Biochemist: The target is a bacterial ribosomal protein L7Ae/L30e/S12e/Gadd45 domain-containing protein.

Target sequence: MDDIIRLAYKAGKLSIGRTQVMKSINRSKLIIMTYDFSSKEKFVKMFKKLGKSFLIIKKSKFQLGEVLNRDEVGIISINDENFFKLLKRRLEDDMVGCWAGSELSWDSKQ

Starting nanobody, numbered sequentially: QVQLQESGGGSVQAGGSLTLSCAASGYTLIPSGSGWFRQAPGKENEGVAAIDTYDGTITYADSVKGRFTISRDNAKDTVYLRMNSLKPEDTAIYYCASVTSVYGLGLRRTYWGQGTQVTVSS

Co-folded model of the target and the binder:
Amino acid sequence: MDDIIRLAYKAGKLSIGRTQVMKSINRSKLIIMTYDFSSKEKFVKMFKKLGKSFLIIKKSKFQLGEVLNRDEVGIISINDENFFKLLKRRLEDDMVGCWAGSELSWDSKQ
Amino acid sequence: QVQLQESGGGSVQAGGSLTLSCAASGYTLIPSGSGWFRQAPGKENEGVAAIDTYDGTITYADSVKGRFTISRDNAKDTVYLRMNSLKPEDTAIYYCASVTSVYGLGLRRTYWGQGTQVTVSS
């Protein structure tokens, strides 16, 4: 997934940081936050309200910054349908063949 | 690759307490939800407690409200279930569950632990 993120960045299809992400929110296809992104819960609630797709990666702000050859990065947005589809397919491949079972109502809704 | 390992089960007398732990490894995404289910002999799986790890929302089954407390340590990838005032009807195999999802895309996978026995004697 880091390879797809880096390619989207080089192609000018990635918003980096909260200001850019919010300015580009109407074009956003997928929002990615680090586990240590400050105000993460506030942004999760806002993105749910706006009907935006998002996930939280097991990377720190330092680690995501390293992927992009930048200082700390806590939040990014993929703004391109093609890069989004590539990333979505990578995530689907990682999720195939799982157990299915009864659940409490604790899932995030789509 | 994701693995969940429960611990802390055992036998106690009614009115006693136990704390269950569920350690997770192999995640690339932070789970959107984690929780505990239980299955007593001859019964269906029952949801016990769940936590939305993204926004902190907690849900309990009515049968355990006020007695059980769920919590999560994101840094350790560990979910806890503190069980107080245990009753014989709490006797079951307790399973930890974790949900990896991408919100808004319908992508979801549930991972299950192997289970840990809790036995409450009268």

Structural biologist: The structures and binding effects are computed rather than measured, so they may be mistaken.

Biochemist: What does D52->F + L105->T do to the nanobody?

Structural biologist: The predicted effect is neutral, so the starting design stays. In CDR2, position 52 trades a salt bridge with target K48 for contact with target W106 and D107. In CDR3, the smaller threonine keeps target F84 but loses S53. Gains and losses may cancel.

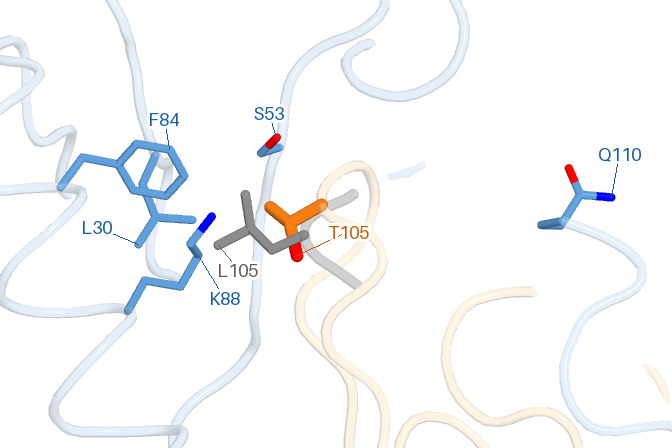
L105->T near target L30, S53, F84 and K88, with the old side chain gray, the new one orange and target residues blue. In every panel, a dashed line is a polar contact in that particular model; the text goes by what most predictions agree on, which may be fewer bonds.

Biochemist: And T110->W + Y111->A, in CDR3?

Structural biologist: Here the predicted effect is negative. Both original residues only graze the target. W110 adds a backbone hydrogen bond with target W99, while A111 merely brushes C98 and W99. These contacts don't explain the decline.

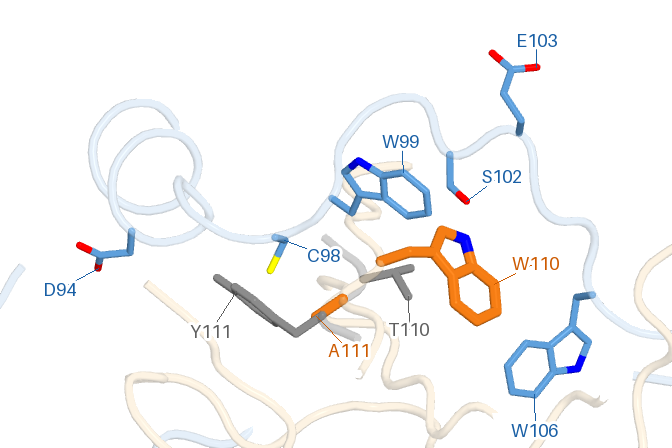
T110->W + Y111->A near target D94, C98, W99 and E103.

Biochemist: How about Y103->D + L105->F?

Structural biologist: Its predicted effect is negative, with no reliable placement of the nanobody. Originally, binder Y103 lies against target K48 and F54 and hydrogen-bonds to the F54 backbone, while binder L105 meets target S53 and F84. Either change could disturb this part of CDR3.

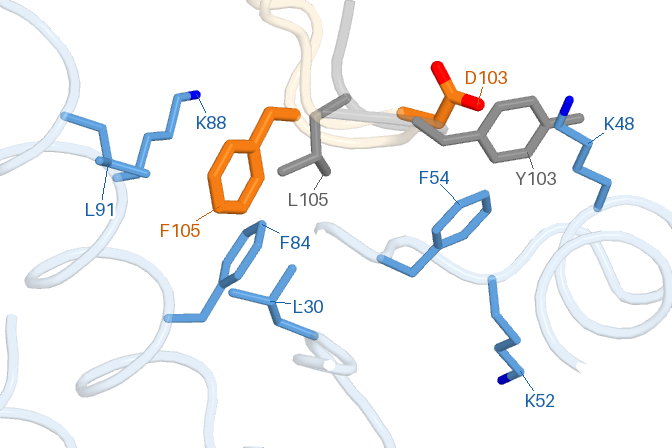
Y103->D + L105->F near target K48, F54 and F84.

Biochemist: What happens with L107->P + Y111->L?

Structural biologist: The pair has a negative predicted effect. Binder L107 rests against target E92 and M95, whereas proline only skims V96, G97 and C98, and binder L111 makes no lasting contact. The nanobody repositions, and its R108 loses a salt bridge to target E103. Proline's rigid backbone may reshape CDR3, though it isn't tested alone.

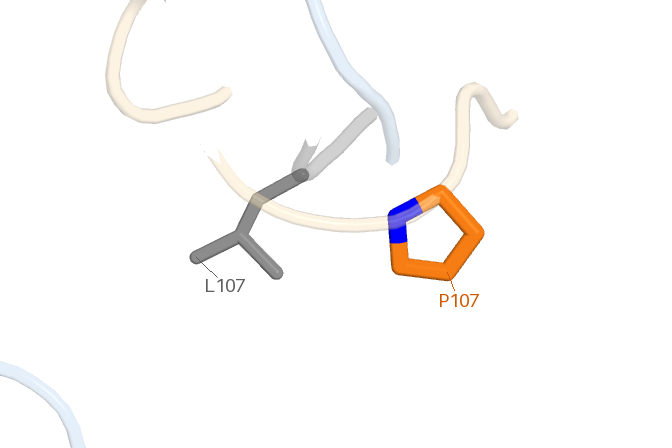
L107->P, with the old binder laid onto the new pose and no target residue close enough to draw.

Biochemist: And Y103->S by itself?

Structural biologist: Negative, in the prediction, and the binding position again becomes uncertain. Serine can make the same backbone hydrogen bond in principle, but cannot cover target K48 and F54. That suggests the tyrosine's ring helps anchor the loop.

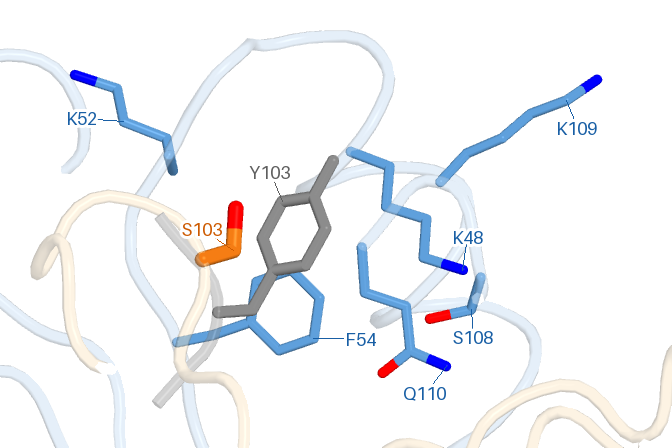
Y103->S near target K48, K52 and F54.

Biochemist: What about S101->T + V102->L, also in CDR3?

Structural biologist: The predicted effect comes out negative. Binder V102 touches target L55, and leucine extends that to L91 and M95, while T101 loses serine's faint contact with M95. The broader hydrophobic contact brings no overall benefit, and the reason is unclear.

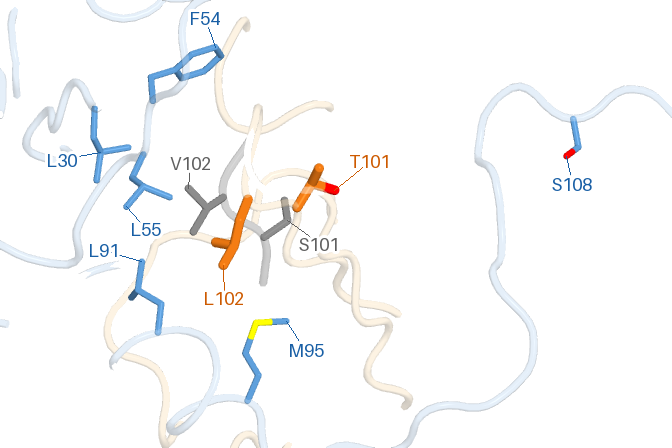
S101->T + V102->L near target L55, L91 and M95.

Biochemist: How does L29->I fare, in CDR1?

Structural biologist: Its predicted effect is positive, making this the best design so far. Leucine touches target L55 and I57, isoleucine only L55. Elsewhere, binder W112 gains target L104, and binder R108 loses its salt bridge. Isoleucine branches closer to the backbone and might suit the neighboring target strand, but the contacts offer no clear explanation.

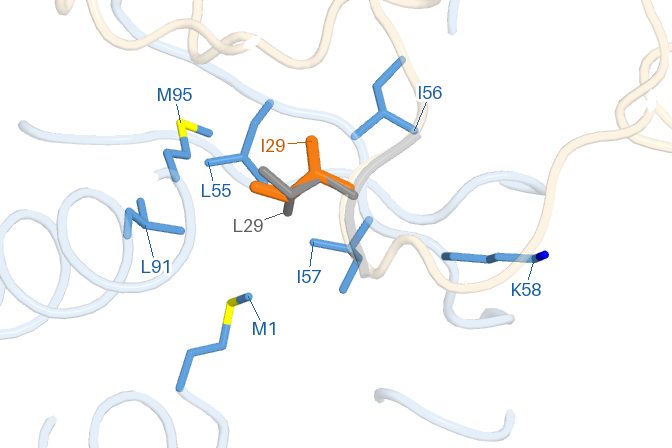
L29->I near target L55, I56 and I57.

Biochemist: With I29 kept, what does I30->M + Y54->W do?

Structural biologist: The predicted effect is positive, and both changes join the best design so far. Like isoleucine, binder M30 touches target Y35, I56 and K58 and hydrogen-bonds to the I56 backbone. In CDR2, W54 loses tyrosine's hydrogen bond to target I56 but adds K48 to its contacts with V44, F54 and I56. Binder D52 and D55 lose their salt bridges to that lysine, while binder Y103 gains a backbone hydrogen bond to target S53. The larger ring plausibly covers this greasy patch better, though neither change is isolated.

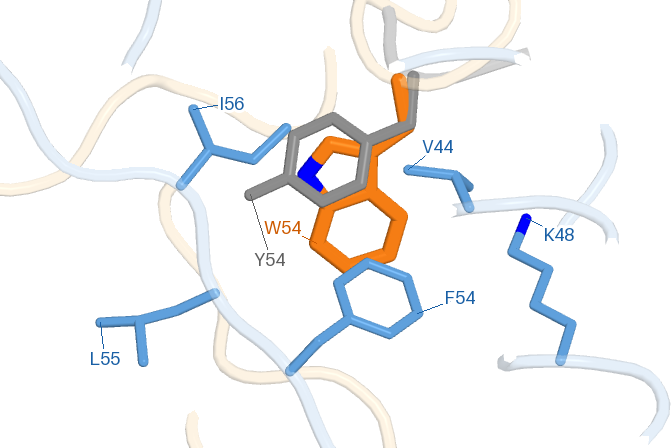
Y54->W near target V44, K48, F54 and I56.

Biochemist: From there, what about I29->M + W54->M?

Structural biologist: A strongly negative predicted effect. Binder M29 still touches target L55, but binder M54 loses target K48, and binder Y103 loses its bond to target S53. Binder D55 regains its salt bridge without rescuing the variant. A flexible chain may be a poor substitute for the broad ring, although position 29 could contribute too.

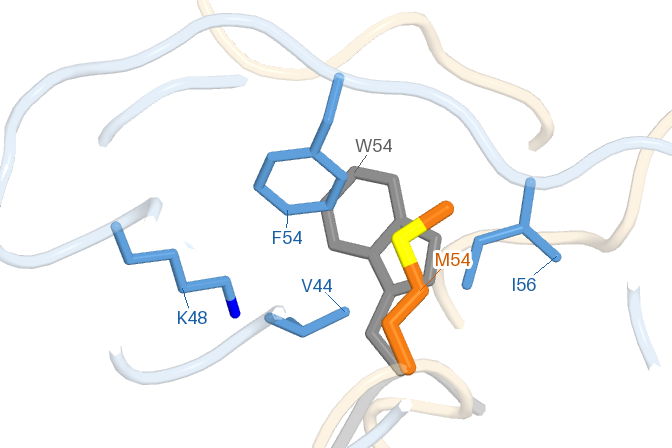
W54->M near target V44, K48, F54 and I56.

Biochemist: And R109->K, in CDR3?

Structural biologist: The predicted effect is neutral, so arginine stays. It touches target M95 and hydrogen-bonds to the D94 backbone. Lysine drops that bond, keeps M95 and adds C98, so another long, positively charged side chain appears sufficient.

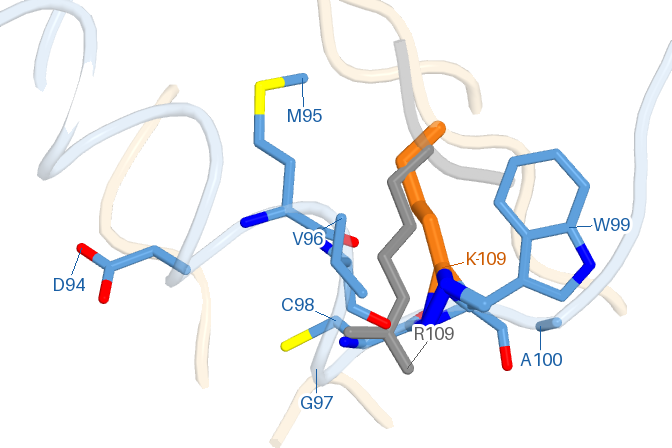
R109->K near target D94, M95 and C98.

Biochemist: What does L107->H give?

Structural biologist: For this variant the predicted effect is strongly negative. Leucine sits against target E92, whereas histidine only brushes E92 and M95. Although glutamate is charged, its side chain has a nonpolar stem, which leucine probably fits better than a flat, polar ring does.

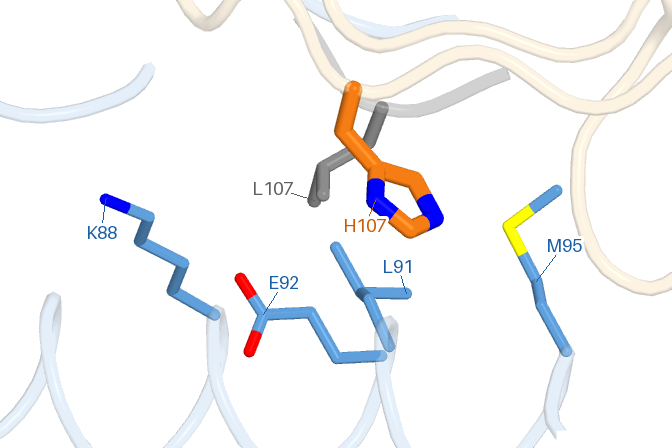
L107->H near target K88, L91, E92 and M95.

Biochemist: What about M30->S?

Structural biologist: The predicted effect is about nil, and methionine remains. Serine gives up target Y35 and K58, but keeps its contact and backbone hydrogen bond with I56 and adds a bond to the I57 backbone. Backbone pairing seems to matter more here than bulk.

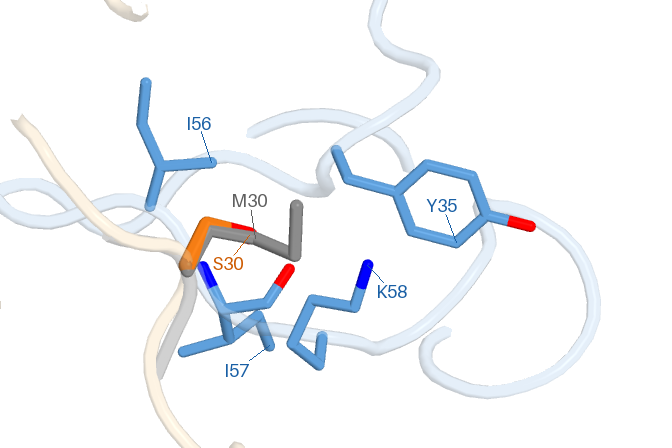
M30->S near target Y35, I56, I57 and K58.

Biochemist: And I51->M, in CDR2?

Structural biologist: Neutral is the predicted effect, so it isn't carried forward. Neither residue keeps in touch with the target, which probably explains the indifference.

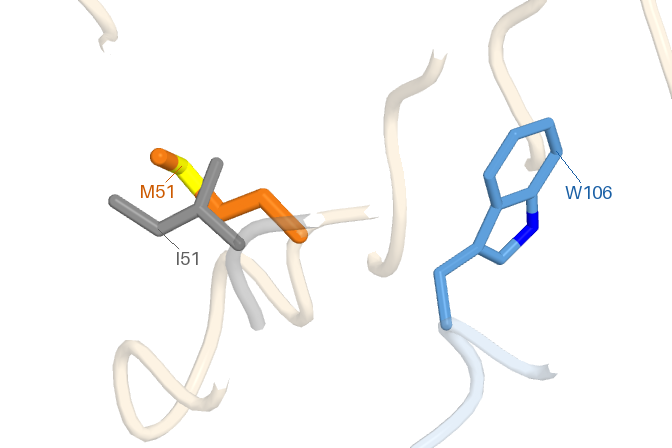
I51->M near target W106.

Biochemist: How does I29->V + R109->N compare?

Structural biologist: Against the best design so far, the predicted effect is negative. Binder V29 retains target L55. Binder N109 touches target M95 and G97 but lacks arginine's bond to D94. Lysine tolerates losing that bond, so shorter side chains or the lost charge are likelier causes.

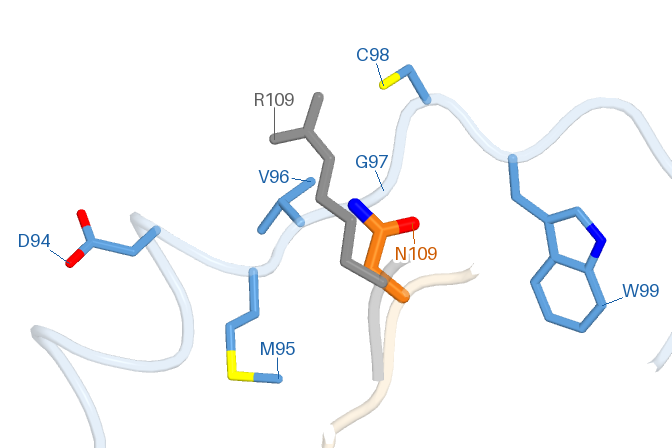
R109->N near target D94, M95 and G97.

Biochemist: What about V99->P + T100->H, in CDR3?

Structural biologist: Together they have a negative predicted effect. Binder position 99 swaps target L104 for W106, and histidine, like threonine, only grazes target M95. The nanobody settles differently, and its W54 loses target K48. Altering the loop's base may disturb contacts farther away.

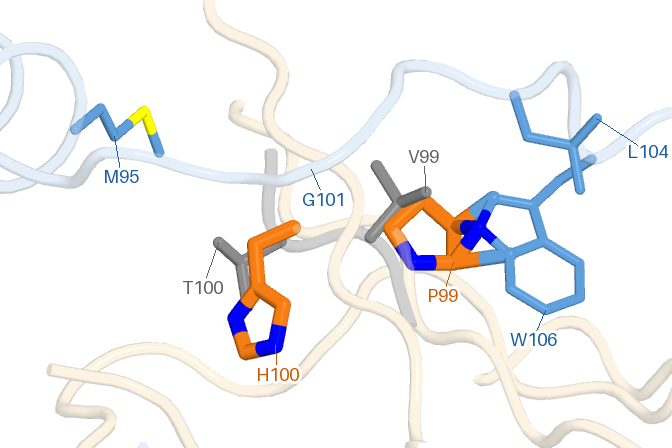
V99->P + T100->H near target M95, L104 and W106.

Biochemist: And T110->S?

Structural biologist: It is neutral in predicted effect, so threonine stays. Threonine skims target W99, while serine touches A100 and hydrogen-bonds to the S102 backbone. Those additions apparently count for little.

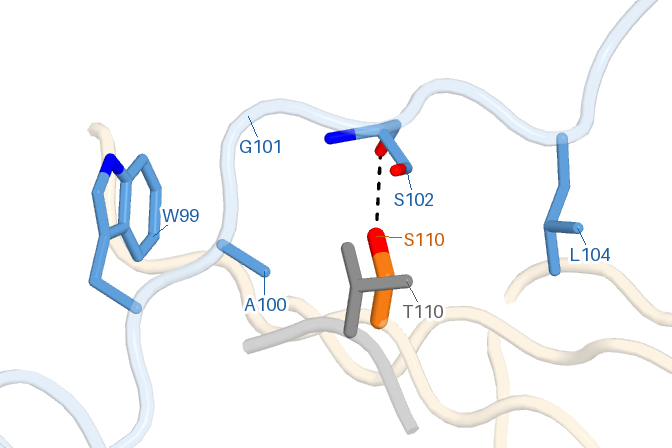
T110->S near target W99, A100 and S102.

Biochemist: What happens with Y103->R + L105->R?

Structural biologist: The predicted effect is negative. Binder R103 loses the contact and backbone bond with target F54 and brings its positive charge near K48. Binder R105 keeps target F84 and gains hydrogen bonds and a salt bridge to E81. However, the nanobody moves, and its W54 loses target K48 and F54. Repulsion and lost aromatic contact may outweigh the new polar bonds.

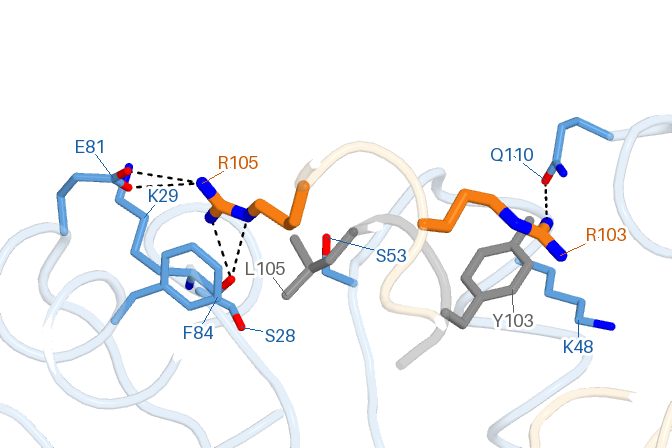
Y103->R + L105->R near target K29, K48, E81 and F84.

Biochemist: Which design is best overall?

Structural biologist: The one with L29->I + I30->M + Y54->W. Its predicted effect relative to the start is strongly positive, with moderate confidence in the interface.

Final sequence: QVQLQESGGGSVQAGGSLTLSCAASGYTIMPSGSGWFRQAPGKENEGVAAIDTWDGTITYADSVKGRFTISRDNAKDTVYLRMNSLKPEDTAIYYCASVTSVYGLGLRRTYWGQGTQVTVSS

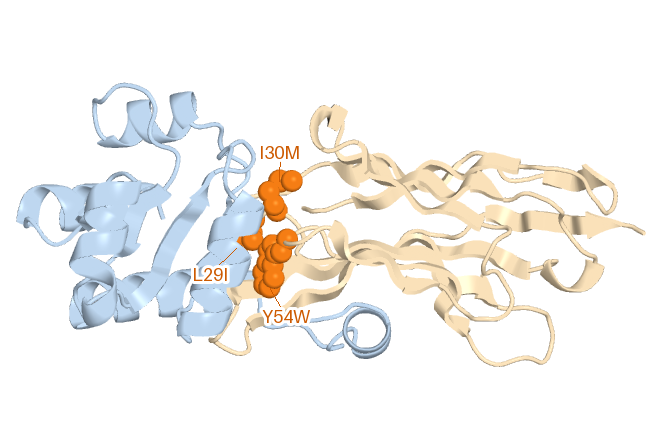
The whole final complex, with the target pale blue, the binder pale orange and the changed side chains as orange spheres.

Biochemist: What does this target want from a binder?

Structural biologist: The predictions favor backbone pairing with the target's strand region, supported by hydrophobic side chains. Binder T28, M30 and Y103 make backbone hydrogen bonds with target K58, I56 and F54, respectively, and binder D77 forms a salt bridge with K58.

On the binder, they favor aromatic rings at 54 and 103 over target K48 and F54, isoleucine at 29 and valine at 102 against target L55, and leucine at 107 against target E92. Binder L105 covers target F84. Position 109 accepts arginine or lysine, 30 and 110 tolerate serine, and 51 tolerates methionine.

The predictions argue against replacing binder Y103 or putting histidine at 107. Less certainly, since these come from paired changes, they disfavor methionine at 54 and proline at 99 or 107. Extra hydrogen bonds or salt bridges alone do not ensure better predicted binding.